Nanobody substitutions against a lytic transglycosylase domain protein

The target is a lytic transglycosylase domain-containing protein from Bdellovibrionales, and the sequence may be just one domain of it. The site is a largely helical surface, approached here by a 114-residue nanobody.

Target sequence: MKTKQFTKWSFVIISAFTLSFYVENLFAAYDDHAGQGEISSATVSRLVHARELLGSSYEGSLAEKSASMPSVTNFVYTTFQEKLDGKWKKYAANLSATIISESERFGIDPIFVMAVIQTESQFDPTIIGSFGEIGLMQIKPDTAKWIAQKQGIAWKGKSTLKNPVMNVRIGIAYMSFLRKNFSGAARHYVAAYNMGPANVRKLASQSIQPKEYSSRVMTNYNQIYGMLVKVDAVAKL

Starting nanobody: QVQLQESGGGLVQAGGSLRLSCAASGSISSRSIAGWYRQAPGKQREFVAISFSRDGIYAGSVKGRFTISRDNAKNTVYLQMNSLEPEDTAVYYCNVMEDIDEYWGQGTQVTVSA

The two are predicted to dock like this:
Amino acid sequence: MKTKQFTKWSFVIISAFTLSFYVENLFAAYDDHAGQGEISSATVSRLVHARELLGSSYEGSLAEKSASMPSVTNFVYTTFQEKLDGKWKKYAANLSATIISESERFGIDPIFVMAVIQTESQFDPTIIGSFGEIGLMQIKPDTAKWIAQKQGIAWKGKSTLKNPVMNVRIGIAYMSFLRKNFSGAARHYVAAYNMGPANVRKLASQSIQPKEYSSRVMTNYNQIYGMLVKVDAVAKL
Amino acid sequence: QVQLQESGGGLVQAGGSLRLSCAASGSISSRSIAGWYRQAPGKQREFVAISFSRDGIYAGSVKGRFTISRDNAKNTVYLQMNSLEPEDTAVYYCNVMEDIDEYWGQGTQVTVSA
């Protein structure tokens, strides 16, 4: 017959086994979580900025859905190959590498950079704006000179901006500056990319929030994410 | 002033492998974009692969067969070329872009016989 002694020994065995099992399952969960950590630092950086841009619209968004993708690099490259014309196609690889690298460095979503490029120039590196804005990201030379100096980039005049790779590098750095200047308030710093930070602050002192430019950028942003998710779905077939 | 020196080219049978190396004479920034281009006789120079950070971009014709890698401590860029085809026959050029400055090597010949 089993006695009080057997009951005590059974309880100790169950307790020790349960504790050991709990600890092993905790380490297994950590290993599974680490193994499921396919999310790279580049993807984390991208989605942190996507959440900032979309605000309450981030949950259920195409940007959130893209978290399972291994990389956006090939999509960016393919997009530049499709959209650049003629002699400019030779820059597709370097433009893509620059956008991915500089976006990660500054914590900016590279898809947002592509949305700005679409809005500003429609991927045409030759565009000169009415106020002397140059190239893919439509940067004024005085702004670019100042940003280049802050970034330790050799400034060789307007020719620096006519190189499409340098244009995008400076444009991303300027967007990062604006983002910090407005403490991450996307509706302000996106507008400031178009009209300048001083004008946005002047309008804000009058309780006016300019929305026209930001709306165009975010429309393009959502469309580009739609294409990214579509391309990923096709590749998995 | 950065000078680039390619090596590792040569003659190989189809299906074979070669490893190209590109040594830089001076230190290059870890943020520079380094890569390989090629030019077949009578054709324009074309993109093969670039390496940046810990990522790479490949031309469609070489993806899955070629692997670019980079050793920043040695200032060297590598191109591992597997499953070589006669269409891969070309002069292969190393390229480095640092800011506005672009540097090219002299090229190394790769010949893939049927």
């Amino acid at each position: 017959m089993k006695t009080k002694q057997f009951t005590k020994w059974s309880f100790v065995i169950i307790s020790a086994f349960t504790l050991s099992f709990y600890v092993e399952n905790l380490f297994a969960a950590y290993d599974d979580h680490a193994g499921q950590g396919e999310i790279s630092s580049a993807t984390v950086s991208r989605l942190v900025h996507a959440r900032e841009l979309l605000g309450s619209s981030y949950e259920g968004s195409l940007a959130e859905k893209s978290a399972s993708m291994p990389s956006v690099t090939n999509f960016v490259y393919t997009t530049f190959q499709e959209k650049l014309d003629g002699k400019w196609k030779k820059y597709a690889a370097n433009l893509s590498a620059t956008i991915i690298s500089e976006s990660e460095r500054f914590g900016i979503d590279p898809i947002f950079v592509m949305a700005v490029i679409q809005t500003e120039s429609q991927f045409d590196p030759t565009i000169i704006g009415s106020f002397g804005e140059i190239g893919l990201m439509q940067i004024k030379p005085d702004t670019a000179k100042w940003i280049a100096q802050k970034q330790g980039i050799a400034w060789k005049g307007k020719s620096t901006l006519k190189n499409p790779v340098m244009n995008v590098r400076i444009g991303i750095a300027y967007m990062s500056f604006l983002r910090k200047n407005f403490s991450g308030a996307a509706r302000h710093y996106v507008a400031a990319y178009n009209m300048g930070p001083a004008n946005v602050r002047k309008l804000a002192s009058q309780s006016i929030q300019p929305k026209e430019y930001s709306s165009r950028v975010m429309t393009n942003y959502n469309q580009i994410y739609g294409m990214l998710v579509k391309v990923d779905a096709v590749a998995k077939l | 002033q950065v000078q680039l020196q390619e090596s590792g080219g040569g003659l190989v049978q189809a299906g074979g492998s070669l490893r190209l190396s590109c040594a830089a004479s001076g230190s290059i920034s870890s943020r520079s974009i380094a890569g390989w281009y090629r030019q077949a006789p009578g054709k324009q120079r074309e993109f093969v692969a670039i390496s940046f950070s810990r990522d790479g971009i490949y031309a469609g014709s070489v993806k899955g067969r070629f692997t670019i890698s980079r050793d920043n401590a040695k200032n060297t860029v590598y191109l591992q070329m597997n499953s070589l085809e006669p269409e891969d026959t070309a002069v292969y050029y190393c390229n480095v872009m640092e800011d506005i400055d672009e540097y090219w090597g002299q090229g190394t010949q790769v010949t893939v016989s049927a």

All structures and outcomes here are computed predictions, with no binding measurements behind them. Numbering is sequential along each chain and follows no antibody scheme. Substitutions are always in the binder, and each variant is compared with the parent sequence, the best design so far.

Variant 1 makes Arg31→Gln, Phe52→Leu and Gly56→Asn. In CDR1, Arg31 lies near the like charges of target Arg105 and Arg169. In CDR2, Phe52 rests on target Ala97 and Ile100, and Gly56 grazes Thr73. Is the predicted effect beneficial, detrimental or neutral?

Result: Strongly detrimental. No reliable binding pose emerges, and the three effects cannot be separated.

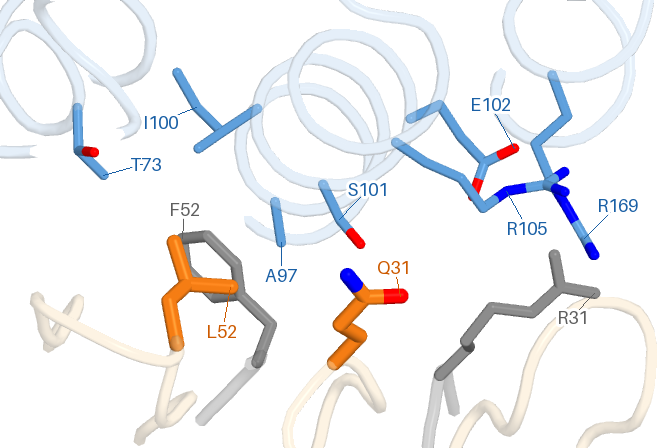
Phe52→Leu and Arg31→Gln near target Ala97, Ile100 and Arg105, with old side chains gray, new ones orange and target residues blue. These views use one predicted model apiece and draw its polar contacts as dashes; the text follows the consensus of the predictions, so the two can differ.

Variant 2 combines Phe52→Leu, Asp55→Glu and Ile57→Pro in CDR2 with Ile100→Lys in CDR3. Phe52 meets target Ala97 and Ile100, Asp55 hydrogen-bonds to target Thr73, and Ile57 covers target Thr73, Tyr77 and Ser96. Binder Ile100 touches target Lys156 and Thr160. Is this a favourable change for predicted binding?

Result: No, highly unfavourable. The nanobody cannot be placed with confidence. Proline may distort CDR2, though any of the four could contribute.

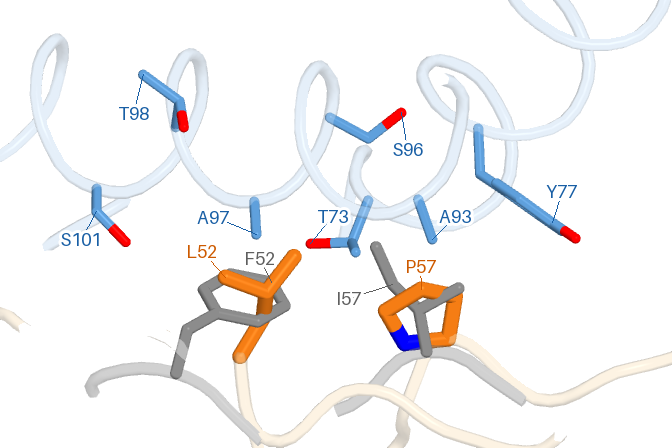
Ile57→Pro and Phe52→Leu, overlaid on the earlier pose, beside target Thr73, Tyr77 and Ala97.

Variant 3 makes Asp55→Arg, Met97→Leu and Ile100→Pro. Asp55 bonds to target Thr73, while in CDR3 Met97 touches target Asn94 and Ile100 touches target Lys156 and Thr160. Would these be worth keeping?

Result: Yes, predicted binding improves, and this becomes the parent sequence. The pose shifts, and Arg55 lies against target Ile100 and forms salt bridges with target Asp31 and Glu104. Leu97 keeps the Asn94 contact, and Pro100 meets target Ala154. Better charge matching is a plausible reason, although no substitution is isolated.

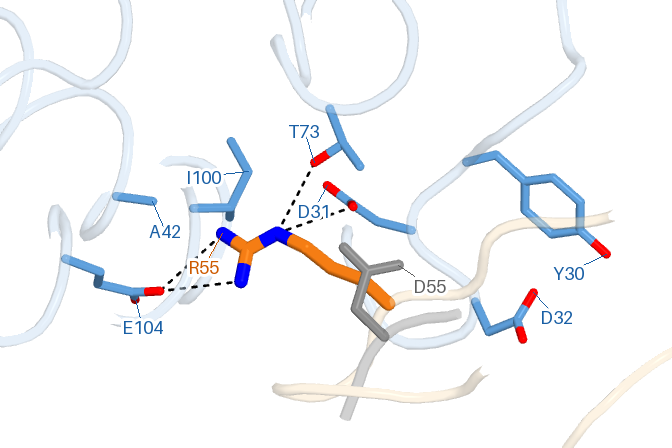
Asp55→Arg among target Asp31, Thr73, Ile100 and Glu104.

Variant 4 makes Arg54→Gly, Arg55→Tyr and Pro100→Ile. Arg54, in CDR2, shares a backbone hydrogen bond with target His33, Arg55 pairs with target Asp31 and Glu104, and Pro100 touches target Ala154. Which label fits the prediction: beneficial, detrimental or neutral?

Result: Neutral, so the parent sequence stays. Gly54 has no lasting contact, Tyr55 leans on target Met69 and Ile100, and binder Ile100 reaches target Met166. New hydrophobic packing may offset the lost salt bridges.

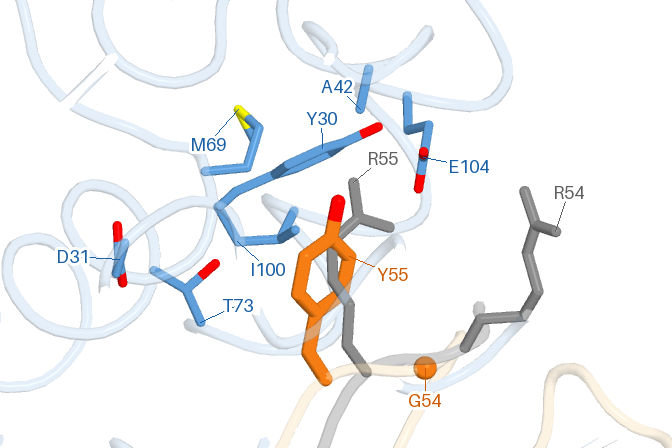
Arg55→Tyr and Arg54→Gly with target Asp31, Met69, Ile100 and Glu104.

Variant 5 makes Ser53→Arg and Tyr58→Ser in CDR2, and Asp99→Gly in CDR3. Ser53 hydrogen-bonds to target Ser101, and Tyr58 to target Ala28 and Tyr30. Asp99 touches target Met166 and forms a salt bridge with Arg169. Is the change expected to favour binding?

Result: No, it is very unfavourable, leaving no dependable pose. Arginine may be too large for position 53, but the other substitutions cloud that reading.

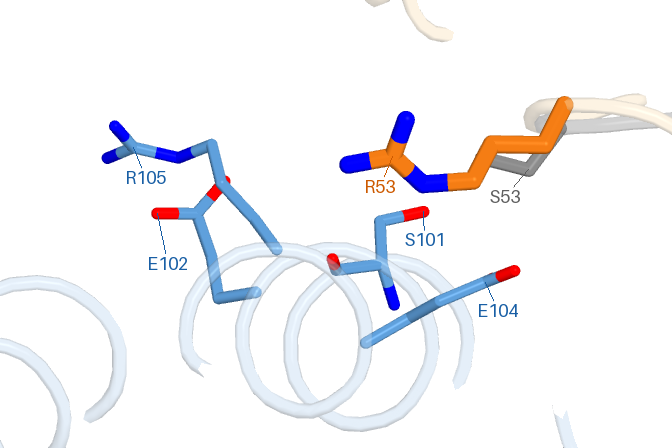
Ser53→Arg, overlaid on the earlier pose, near target Ser101 and Arg105.

Variant 6 makes Arg54→Ser, Tyr58→Glu and Pro100→Ile. Arg54 contacts target His33, Tyr58 bonds to target Ala28 and Tyr30, and Pro100 meets target Ala154. If adopted, would they be worth keeping?

Result: Not especially; predicted binding barely changes, and they are set aside. Ser54 has no stable partner, Glu58 brushes target Tyr77, and binder Ile100 contacts target Lys156 and Met166. The bonds made by Tyr58 appear dispensable, or else are compensated.

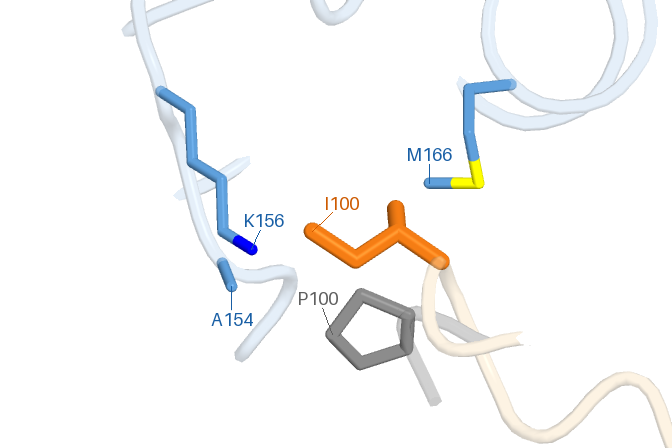
Pro100→Ile beside target Ala154, Lys156 and Met166.

Variant 7 makes only Ser53→Leu, replacing the serine that hydrogen-bonds to target Ser101. Is the computed effect beneficial, detrimental or neutral?

Result: Severely detrimental, with no trustworthy pose. Leucine removes a hydroxyl and adds bulk where there is probably little room.

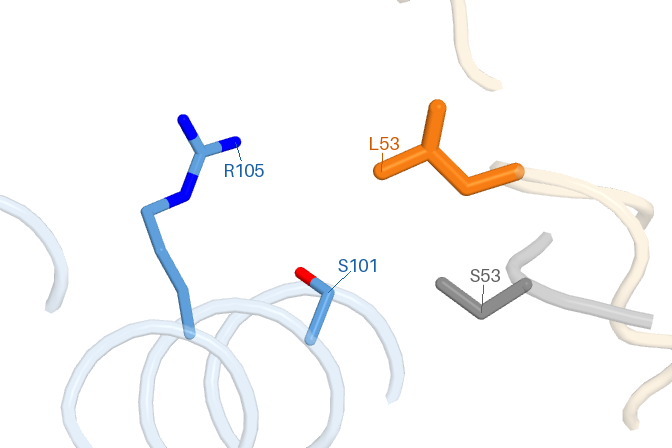
Ser53→Leu beside target Ser101 and Arg105.

Variant 8 makes only Arg54→Phe. The arginine lies against target His33, and their backbones share a hydrogen bond. Is this favourable for modelled binding?

Result: No, unfavourable. Phe54 only skims target Asp32 and Glu38, acidic neighbours that probably suit a hydrophobic ring poorly.

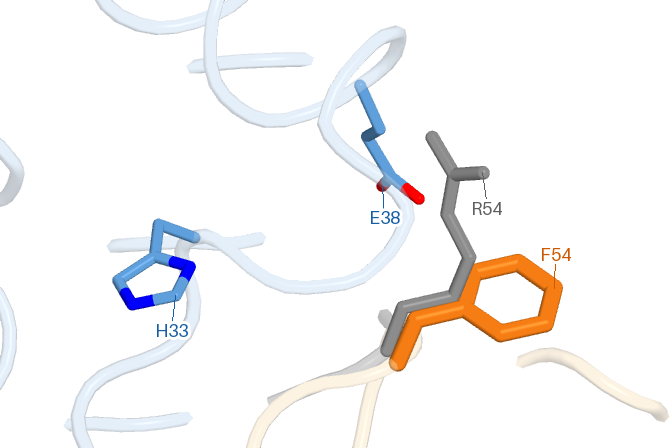
Arg54→Phe with target His33 and Glu38.

Variant 9 makes Arg31→Leu, Phe52→Leu and Ser53→Gly. Arg31 sits near target Arg105 and Arg169, Phe52 covers target Ala97 and Ile100, and Ser53 bonds to target Ser101. Is this set worth keeping?

Result: No, predicted binding declines sharply, and no clear pose remains. Any relief of charge repulsion may be outweighed by losing the ring or loosening CDR2.

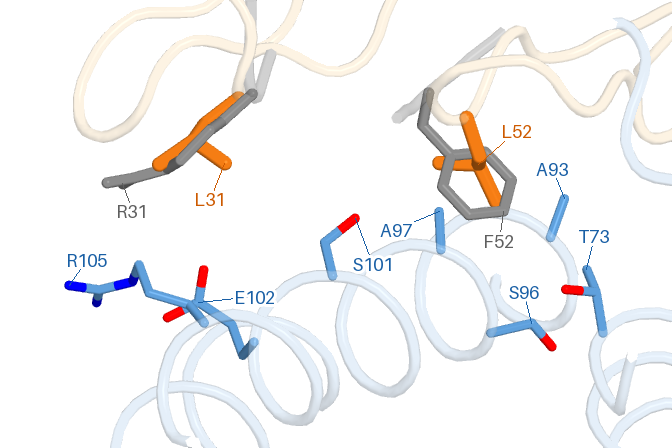
Phe52→Leu and Arg31→Leu, overlaid on the earlier pose, near target Ala97 and Arg105.

Variant 10 makes Arg54→Lys, Arg55→Ile, Ile57→Val and Asp99→Ser. Arg54 contacts target His33, and Ile57 rests on target Ala29, Thr73 and Tyr77. Arg55 pairs with target Asp31 and Glu104, and Asp99 with target Arg169. Is the prediction beneficial, detrimental or neutral?

Result: Strongly detrimental. The complex cannot be modelled reliably. Removing salt bridges while shortening Ile57 may cost too much at once.

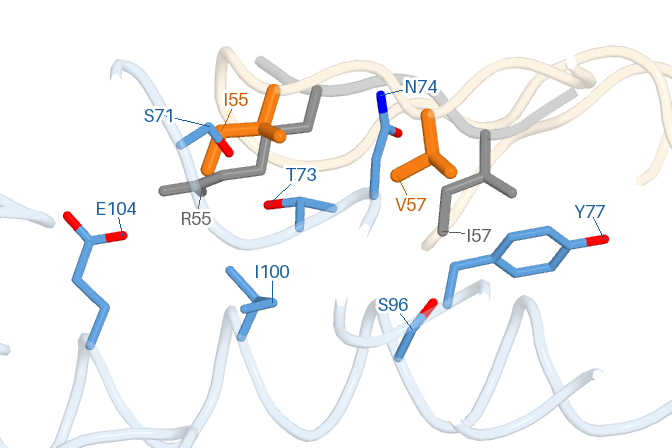
Ile57→Val and Arg55→Ile near target Thr73, Tyr77, Ile100 and Glu104.

Variant 11 makes Arg54→Gly alone, removing the side chain that lies against target His33. Would you expect this to favour binding?

Result: The prediction is neutral, neither favourable nor harmful, and the parent sequence stays. Gly54 makes its backbone hydrogen bond with target Asp32 instead. The arginine seems unnecessary, which suggests that variant 8 suffers from the added ring.

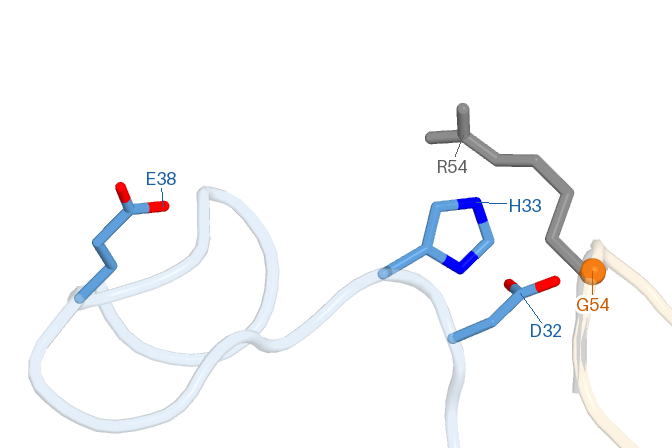
Arg54→Gly beside target Asp32, His33 and Glu38.

Variant 12 makes Phe52→Met, Arg54→Gln, Gly56→Ile and Ile57→His. Phe52 covers target Ala97 and Ile100, and Ile57 covers target Ala29, Thr73 and Tyr77. The backbones of Arg54 and Gly56 bond to target His33 and Tyr30, respectively. Would this CDR2 be worth keeping?

Result: No, computed binding falls steeply, without a credible pose. Disturbing two hydrophobic contacts together is a possible cause.

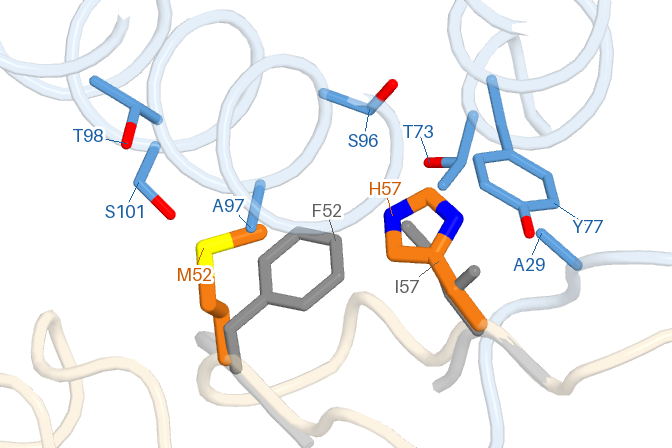
Ile57→His and Phe52→Met, overlaid on the earlier pose, near target Thr73, Tyr77 and Ala97.

Variant 13 makes Ile33→Val, Phe52→Tyr and Arg54→Asn. Ile33, in CDR1, joins Phe52 against target Ala97, while Arg54 contacts target His33. Is the modelled effect beneficial, detrimental or neutral?

Result: Highly detrimental, and the nanobody's placement becomes uncertain. The patch around Ala97 may tolerate little loss of packing or added polarity, though neither is tested alone.

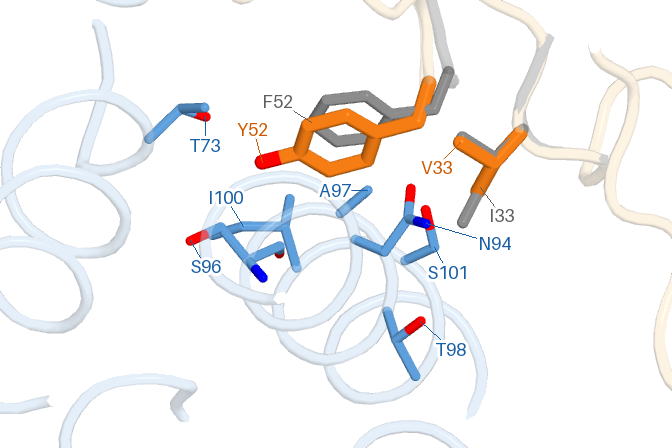
Phe52→Tyr and Ile33→Val, overlaid on the earlier pose, near target Asn94, Ala97 and Ile100.

Variant 14 makes only Ile50→Lys, at a CDR2 position resting on target Ala93. Is this a favourable change for predicted binding?

Result: No, very unfavourable. No convincing pose is found, probably because lysine brings a charge into a nonpolar contact.

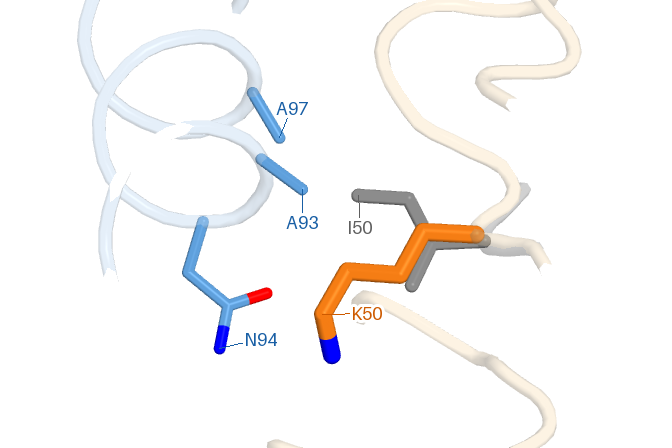
Ile50→Lys, overlaid on the earlier pose, beside target Ala93, Asn94 and Ala97.

Variant 15 makes Ser32→Ala, Ala34→Met, Arg54→Gly and Gly56→Thr. The first two, in CDR1, have no persistent target contact. Arg54 and Gly56 make backbone bonds with target His33 and Tyr30. Would these be worth adopting?

Result: Yes, predicted binding improves, and all four enter the parent sequence. Ala32, Met34 and Gly54 make no steady contact, Thr56 lightly touches target Thr73 and Asn74, and Pro100 leaves target Ala154. These contacts do not explain the gain.

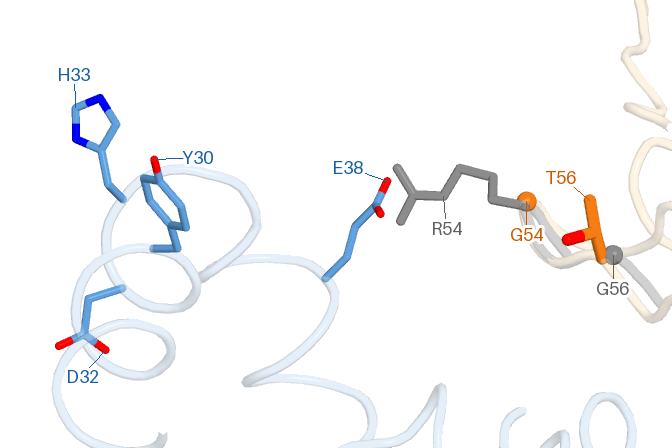
Arg54→Gly and Gly56→Thr near target Tyr30, Asp32 and His33.

Variant 16 makes Asp99→Gly alone. The aspartate lies against target Met166 and Arg169, forming a salt bridge with the latter. Is the predicted effect beneficial, detrimental or neutral?

Result: Beneficial, and it is carried forward. The Gly99 backbone hydrogen-bonds to target Arg169, Pro100 gains target Ile153, and framework Lys63 gains target Ala28. Glycine may let CDR3 settle more comfortably, so it is an unlikely culprit in variant 5. Ser53 also loses its bond to target Ser101, suggesting that bulk is the larger problem in variant 7.

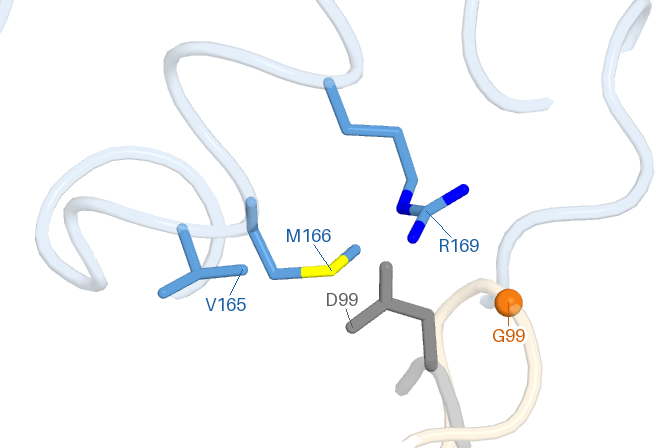
Asp99→Gly beside target Val165, Met166 and Arg169.

Variant 17 makes Ser53→Thr, Thr56→Gly and Gly99→Asp. Ser53 grazes target Ser101, Thr56 brushes target Thr73 and Asn74, and Gly99 bonds to target Arg169. Is this expected to favour binding?

Result: No, unfavourable. Thr53 and Gly56 make only faint contacts. Asp99 restores its salt bridge, but Pro100 loses target Ile153. Undoing the previous gain probably contributes, though the other substitutions may too.

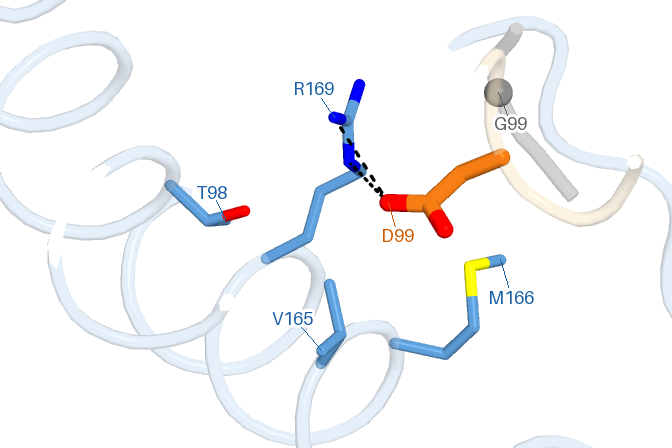
Gly99→Asp near target Met166 and Arg169, with the old binder overlaid on the new pose.

The best design overall is variant 16, which accumulates the substitutions of variants 3, 15 and 16. It is predicted to bind far better than the starting nanobody, with a confidently modelled interface.

Final sequence: QVQLQESGGGLVQAGGSLRLSCAASGSISSRAIMGWYRQAPGKQREFVAISFSGRTIYAGSVKGRFTISRDNAKNTVYLQMNSLEPEDTAVYYCNVLEGPDEYWGQGTQVTVSA

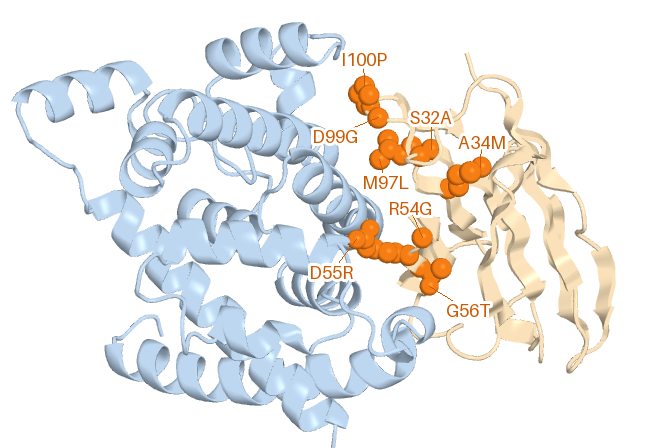
The whole final complex, with the target pale blue, the binder pale orange and side chains that differ from the start as orange spheres.

The predictions favour a hydrophobic binder face against the target's helices. Ile33 and Phe52 cover target Ala97, framework Phe47 and CDR2 Ile50 meet target Ala93, and Ile57 rests on target Thr73 and Tyr77. Around this core, the preferred design has a positive Arg55 paired with target Glu104, a small residue at 53, and Leu97 against target Asn94. Glycine at 99 offers its backbone to target Arg169, while Pro100 meets target Ile153 and Met166. Position 54 needs no side chain, and Ala32, Met34 and Thr56 are supported only as part of a group.

The predictions argue against lysine at 50, bulk at 53 and phenylalanine at 54. Every variant replacing Phe52 or Ile57 fares far worse, though always alongside other substitutions. A salt bridge is not automatically worth preserving: at position 99, predicted binding is better without one.